Mutations in an antibody Fv designed against glutaredoxin

Target, glutaredoxin: MDFPPNQGLDQEEVTEQVEETIADNDVVLFMKGTELMPQCGYSRRALGLISEHREDFETVDVLESLDEYRVALNEHSGWETIPQTYVDGEFVGGSDILAELEERGELAETLNSA

Starting Fv: VH: EVKLEESGGGLVQPGGSMKLSCAASGFIFGSLFMDWVRQSPEKGLEWVAEIMNGDDDEAIHYAESVKGRFTVSRDDSKSSVYLQMNSLRAEDTGIYYCSGGSTIYWGQGTLVTVSA VL: QVVLTQSPGIMSASPGEKVTITCSASSSKGLRYWFQQKPGTSPKLWIYSGYKRVSGVPARFRGSGSGTSYSLTISRMEAEDAATYYCQQLSGTPATFGGGTKLEIK

Structure prediction before any mutation:
Amino acid sequence: MDFPPNQGLDQEEVTEQVEETIADNDVVLFMKGTELMPQCGYSRRALGLISEHREDFETVDVLESLDEYRVALNEHSGWETIPQTYVDGEFVGGSDILAELEERGELAETLNSA
Amino acid sequence: EVKLEESGGGLVQPGGSMKLSCAASGFIFGSLFMDWVRQSPEKGLEWVAEIMNGDDDEAIHYAESVKGRFTVSRDDSKSSVYLQMNSLRAEDTGIYYCSGGSTIYWGQGTLVTVSA
Amino acid sequence: QVVLTQSPGIMSASPGEKVTITCSASSSKGLRYWFQQKPGTSPKLWIYSGYKRVSGVPARFRGSGSGTSYSLTISRMEAEDAATYYCQQLSGTPATFGGGTKLEIK
């Protein structure tokens, strides 16, 4: 398995991390890049939509183990696309779904249902 | 140490063309967004174009004011980004910055002057 | 496209004064950033996610606000804070910058 130095995780480690992160946090965004340095337009959009309604939430940069995160996240949501947002352990959607919820005025309630 | 260095600016006549280069060093290349942002006294900071690693549909974006006239490209083997500017107008005058990592890293800028 | 209006365009403050710069957006979409730029230098990211300081930014700087109105506050002006400040709003595609606020030391 070709992982980047000291940052790559094997599939079992990623699967466990995803499960723990979803369980341990009210709102989680799995994204390409970090909150400071998002590295995908869809991830940047999702980050902005969530940030409008929450001051704090967990972000996970999937880039260093992208293939492993796609597999692990698919087990939870049925999708491999990044970004993915989870609220209270439930998959909410990617960037397009968050944008639709915002347009309907439902995103704030969805993100604060915890 | 991350460095971005712009080059290729200078004086050009309206309707002319110019190509800017941005060389990156210090290990900030790969999947990063790379942006061109320009600055003039009249408009302040103005985003111009963005290019990402091109494996999705949204790899390249342009400001409406430059669409059709400017082309951004990247050469990962040289850790470089380019801005080809055609059909230049006086309002394109400004300092052109290369920016990386969604505006975290900035070069020192290169001056482009479009004047008869 | 989002239009950002900064106010004031220019202001002066004495050392120790509280300074507030505002950014009004035509739409409440995207990430909210602030940049500092001193003469002869490139802009520097100062505040991200609307309120988080980039490492090294003094604690006297505070970002706040939500929706279409947000602000950058300096609790006590220092001479080194004299600069031009720009707001920016980002979404899936890069958005626009505000027109800038030139902050001068009295």

The site comprised a target loop running through Glu35, Leu36, Met37, Pro38, Gln39 and Cys40, and the following helix, which presented Gly41, Tyr42, Arg44, Leu47, Gly48 and Glu52. VH Phe33 lay where loop met helix, VH Glu50 formed a salt bridge with target Arg44, and VL Lys52 formed another with target Glu35. Numbering is sequential along each chain.

All structures and binding effects here were computed, and none was measured experimentally. Each step was compared with the parent sequence, the best design up to that point.

Step 1, VL Y48A + P94S, was predicted to be harmful. Framework residue VL Tyr48 had rested against target Glu35 and Leu36, whereas alanine only grazed Leu36. VL Ser94 gave up proline's faint contact with target Arg44. Losing the ring's cover over the loop was a plausible cause, though neither mutation was tested alone.

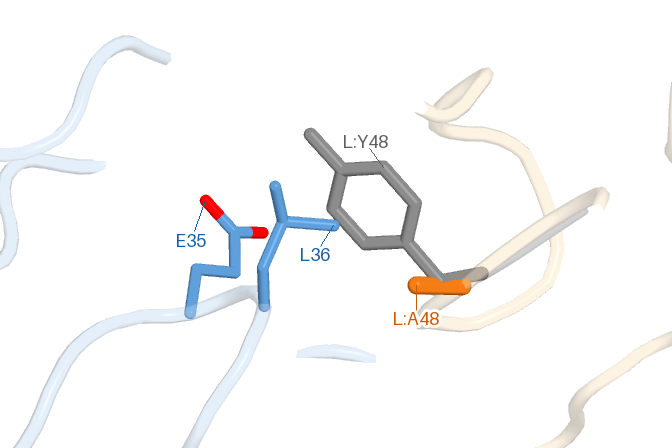
VL Y48A beside target Glu35 and Leu36, with the old side chain gray, the new one orange and target residues blue. Only one of the repeated predictions is pictured each time, with dashes for its possible hydrogen bonds; the text follows the consensus of the predictions, so the two can differ.

Step 2, VH G101L + VL L31Y, was predicted to bind much more weakly. VH Leu101 reached target Arg44, and VL Tyr31 added target Ser51 to leucine's contacts with Leu47 and Gly48. However, VH Ile104 came away from target Leu36 and Met37, and VH Leu32 also left Met37. The added bulk may have lifted VH off this hydrophobic patch.

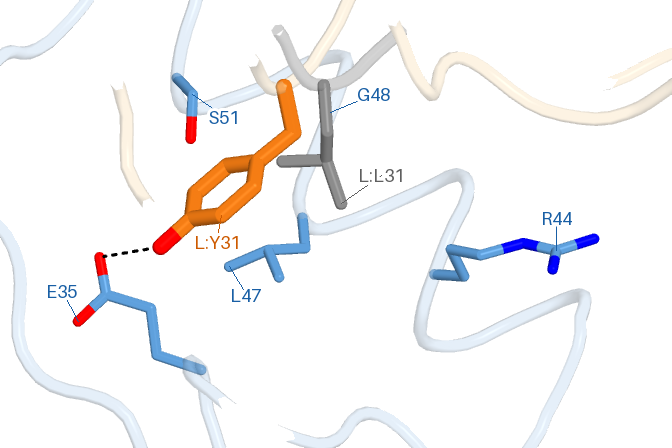
VL L31Y with target Arg44, Leu47, Gly48 and Ser51.

Step 3, VH S31G + I104V, was expected to enhance affinity and became the parent sequence. VH Gly31 brushed target Gln39 as serine had, and the smaller VH Val104 preserved the hydrophobic packing with target Leu36 and Met37. Elsewhere, VL Lys29 settled against target Glu52, while VH Leu32 lost target Met37 and VL Tyr51 lost a hydrogen bond to target Asp56. These contacts did not clearly explain the gain.

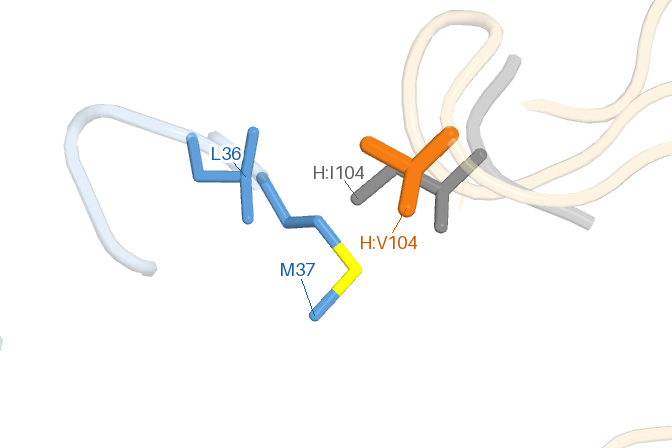
VH I104V next to target Leu36 and Met37.

In step 4, VH D57I was predicted to be harmless, but offered no advantage and was not kept. Aspartate had touched target Cys40 and hydrogen-bonded to the Gly41 backbone. Isoleucine leaned on target Tyr42 instead, so nonpolar packing may have compensated for the lost bond.

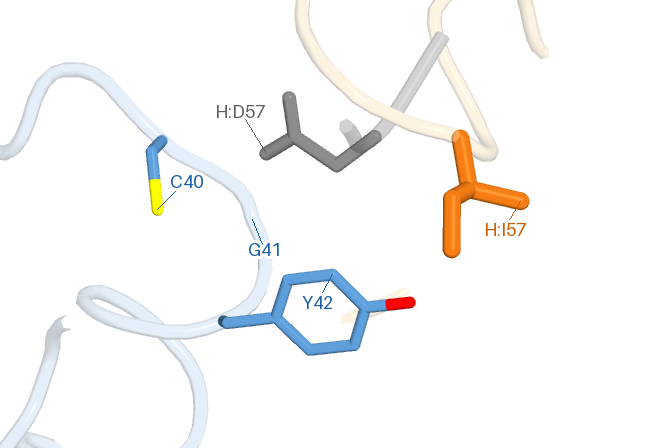
VH D57I with target Cys40, Gly41 and Tyr42.

Step 5 combined VH S102D with VL Y51R + S91F + G92D and was expected to reduce affinity. Two salt bridges appeared, from VH Asp102 to target Arg44 and from VL Arg51 to target Asp56. Meanwhile, VL positions 91 and 92 both lost their backbone hydrogen bonds to target Arg44. The new charge pairs perhaps failed to repay that loss in CDR-L3.

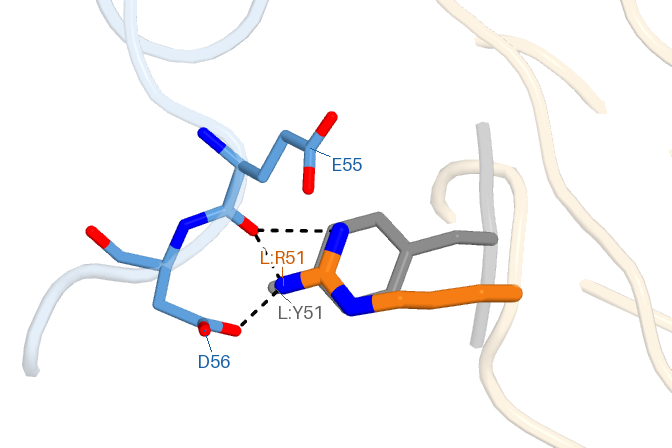
VL Y51R near target Glu55 and Asp56.

For step 6, VH L32I + F33W, the prediction was weaker binding. VH Trp33 extended phenylalanine's contacts with target Cys40 and Arg44 to Gln39 and Gly41, and its backbone hydrogen-bonded to Gln39. Yet VH Ile32 scarcely reached that glutamine, which leucine had covered, and VL lost packing with target Glu35 and Glu52. A larger local footprint seemed to come at a cost elsewhere.

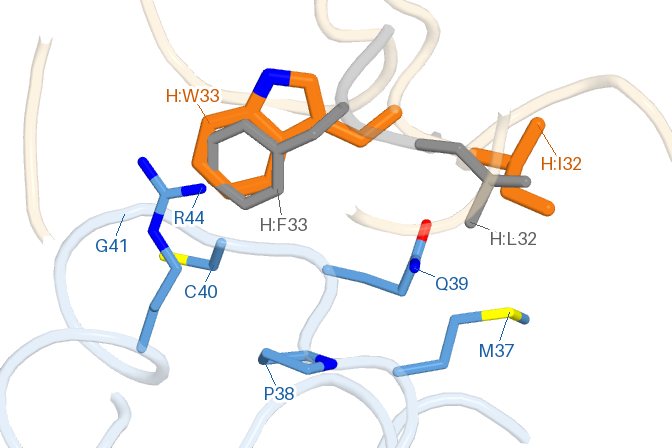
VH L32I + F33W with target Met37 through Gly41 and Arg44.

Step 7, VL R32F + S49T, left predicted affinity about the same, and the parent sequence stayed. VL Phe32 lost arginine's marginal contact with target Glu52. VL Thr49 still lay against target Glu35 but lacked serine's hydrogen bond, suggesting that this bond was dispensable here.

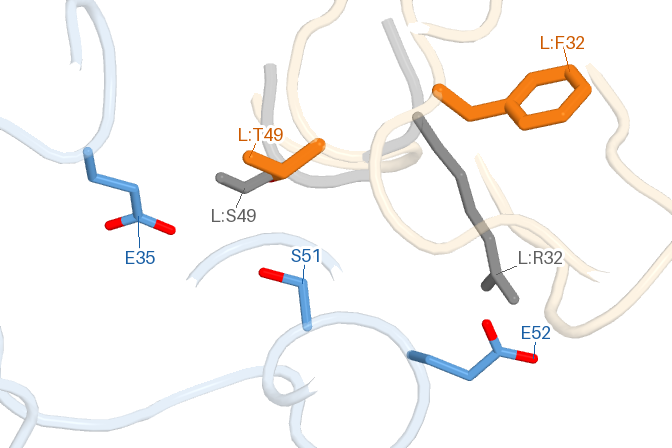
VL R32F + S49T with target Glu35, Ser51 and Glu52.

Step 8, VH F33W + VL K52P, was predicted to be very harmful. Tryptophan again spread onto target Gln39 and Gly41 while VH Leu32 lost its hold on Gln39. VL Pro52 gave up lysine's salt bridge and packing with target Glu35. Proline has no charge and restricts the backbone, which may explain why this pair fared worse than the one in step 6.

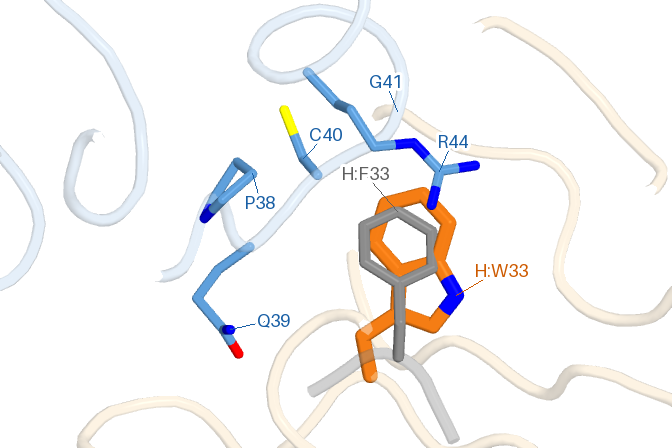
VH F33W with target Pro38 through Gly41 and Arg44.

Step 9, VL K29T, was predicted to bind more tightly and was carried forward. Lysine had contacted target Glu52 and Glu102, with a hydrogen bond from its backbone to Glu52, whereas threonine only skimmed Glu52. The benefit belonged to this single mutation, but the contacts did not account for it.

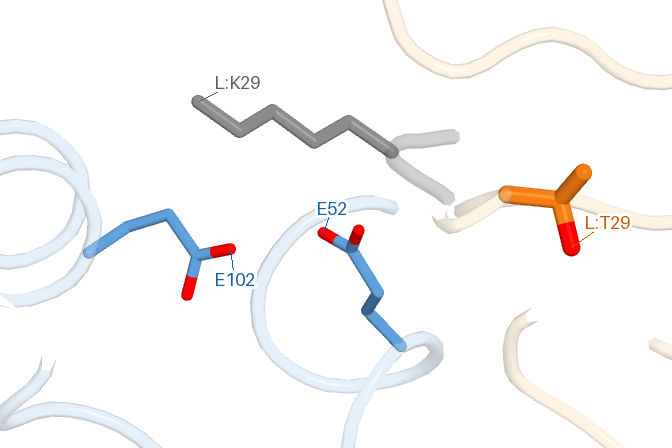
VL K29T near target Glu52 and Glu102.

In step 10, VH D57K + VL R32N was expected to reduce affinity sharply. VH Lys57 lost aspartate's contacts with target Cys40, Gly41 and Tyr42, and VL Asn32 lost arginine's hydrogen bond to the target Ser51 backbone. The start of a helix generally suits a negative charge better than a positive one. That could explain why lysine seemed less acceptable than neutral isoleucine, although the VL mutation may have contributed.

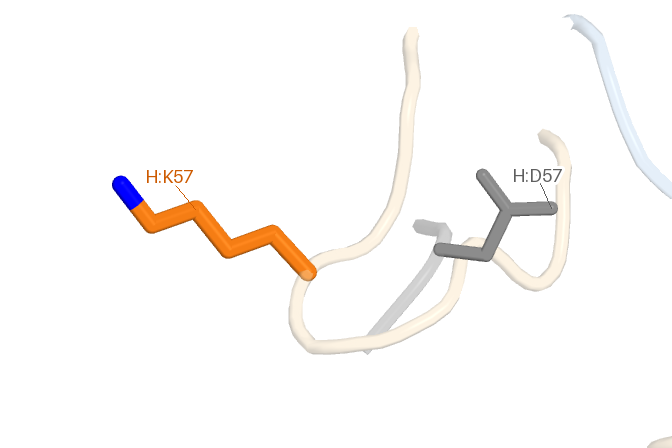
VH D57K, with the old binder laid onto the new pose and no target residue near enough to draw.

Step 11, VH L32G, was predicted to be harmless, with no gain, and was not adopted. Leucine's packing against target Gln39 dwindled to a light touch, and VH Asp57 lost target Cys40 and Gly41, while VH Ser102 gained target Pro38. The leucine side chain therefore appeared nonessential.

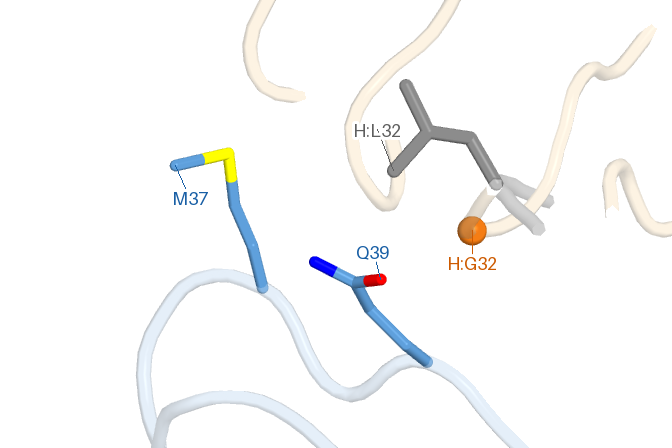
VH L32G beside target Met37 and Gln39.

Step 12, VH G31A + F33L with VL Y48I + Y51F, was predicted to bind far more weakly. VH position 31 stayed at the edge of target Gln39. VH Leu33 engaged that glutamine but abandoned the ring's contacts with target Pro38, Cys40 and Arg44, and VH Asp57 also disengaged. VL Ile48 kept target Leu36 but lost Glu35, and VL Phe51 lost tyrosine's hydrogen bond to the target Glu55 backbone. Removing two interface rings was a likely cause, though not an isolated one.

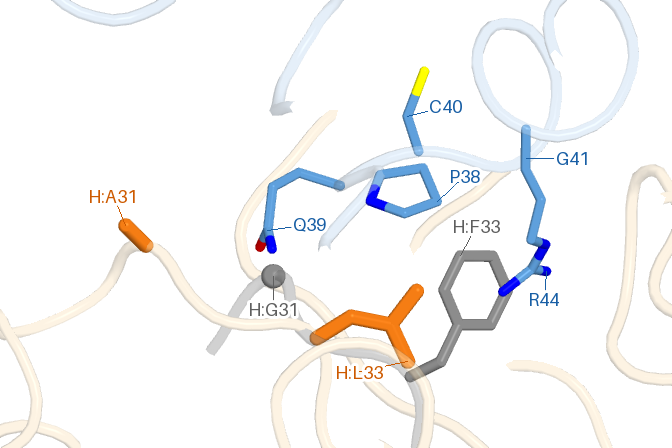
VH G31A + F33L with target Pro38 through Gly41 and Arg44.

Step 13, VH F27G + G31A + D57E + S102R, was predicted to be strongly harmful. In the parent sequence, VH Asp57 had engaged target Cys40, Gly41 and Tyr42, while the other three residues made little or no contact. The variant could not be placed reliably on the target, so no new contacts could explain the result.

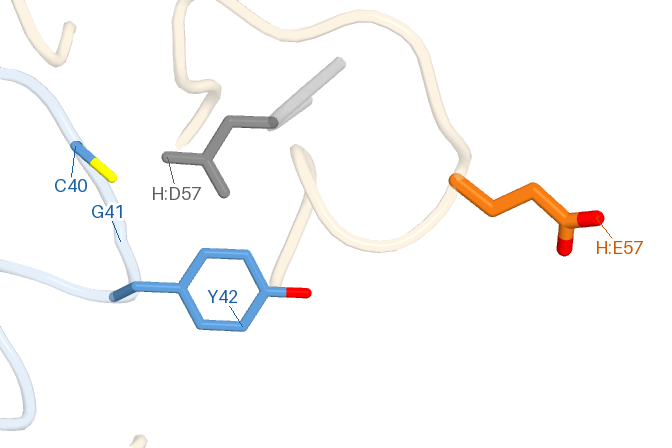
VH D57E, with the variant laid onto the earlier design's pose, beside target Cys40, Gly41 and Tyr42.

Step 14, VH G54D + D55E + E58I with VL Y51S, was predicted to be helpful and became the parent sequence. None of the three VH positions had made steady contact. Now VH Asp54 grazed target Lys32, Gln39 and Cys40, VH Glu55 grazed target Leu66, and VH Ile58 remained clear. VL Ser51 gave up tyrosine's contacts with target Glu55. Extra negative charge near target Lys32 may have helped, but no single mutation could be credited.

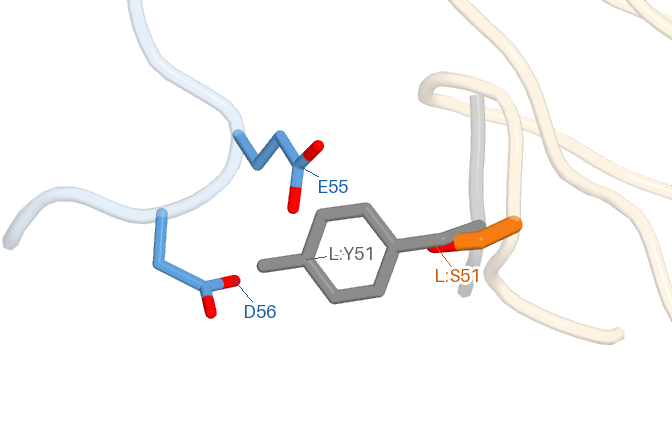
VL Y51S near target Glu55 and Asp56.

Step 15, VH L32H with VL G30A + L31G + R32M, was expected to reduce affinity greatly. VH His32 added target Met37, VL Ala30 met target Leu49, and VL Met32 lost a faint contact with target Ser51. VL Gly31 made a backbone hydrogen bond to target Glu52 but surrendered leucine's packing across Arg44, Leu47 and Gly48. Uncovering that helix face probably outweighed the additions.

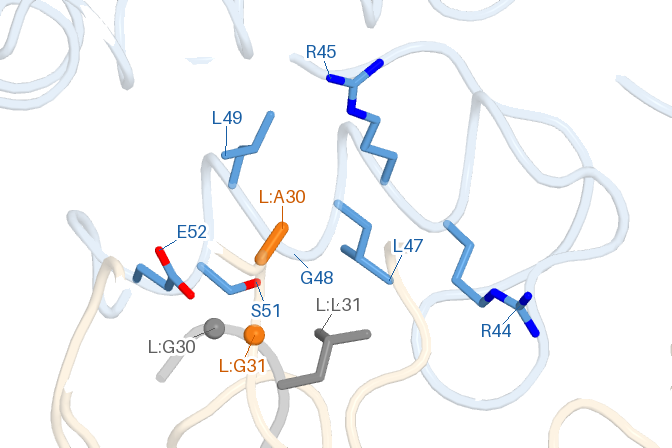
VL G30A + L31G with target Arg44, Leu47, Gly48, Leu49 and Glu52.

The best design came from step 14 and was predicted to bind far more tightly than the starting Fv. It carried VH S31G + G54D + D55E + E58I + I104V and VL K29T + Y51S.

Final Fv: VH: EVKLEESGGGLVQPGGSMKLSCAASGFIFGGLFMDWVRQSPEKGLEWVAEIMNDEDDIAIHYAESVKGRFTVSRDDSKSSVYLQMNSLRAEDTGIYYCSGGSTVYWGQGTLVTVSA VL: QVVLTQSPGIMSASPGEKVTITCSASSSTGLRYWFQQKPGTSPKLWIYSGSKRVSGVPARFRGSGSGTSYSLTISRMEAEDAATYYCQQLSGTPATFGGGTKLEIK

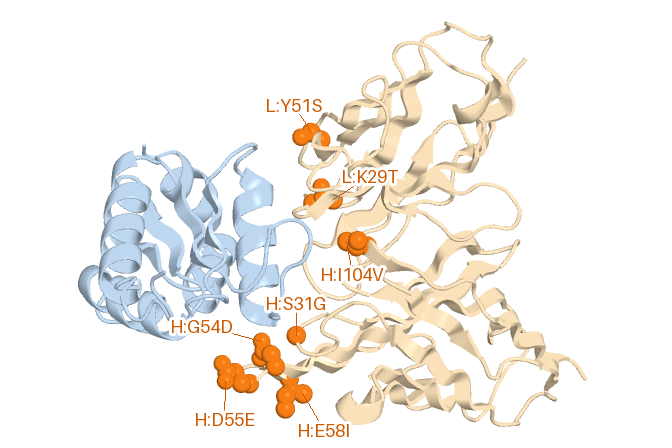
The final complex, with the target pale blue, the binder pale orange and side chains that differ from the start as orange spheres.

The predictions favored a binder that covered both loop and helix. In the confidently modelled final interface, hydrophobic side chains did much of the packing: VH Phe33 against target Cys40, Gly41 and Arg44; VH Val104, VH Tyr105 and VL Tyr48 around target Leu36 and Met37; and VL Leu31 along the helix. Complementary charges completed it, with VH Glu50 pairing with target Arg44, VH Asp56 with target Lys32 and Arg70, and VL Lys52 with target Glu35. VH position 57 accepted aspartate or isoleucine, VH position 32 tolerated glycine, and VL position 29 preferred threonine to lysine.

On the evidence of combined mutations, the predictions argued against replacing VH Phe33 or VL Leu31 with larger or smaller residues, removing the VL Tyr48 ring, or putting proline at VL position 52, lysine at VH position 57 or bulk at VH position 101. They generally favored preserving the central packing over adding new contacts at its expense.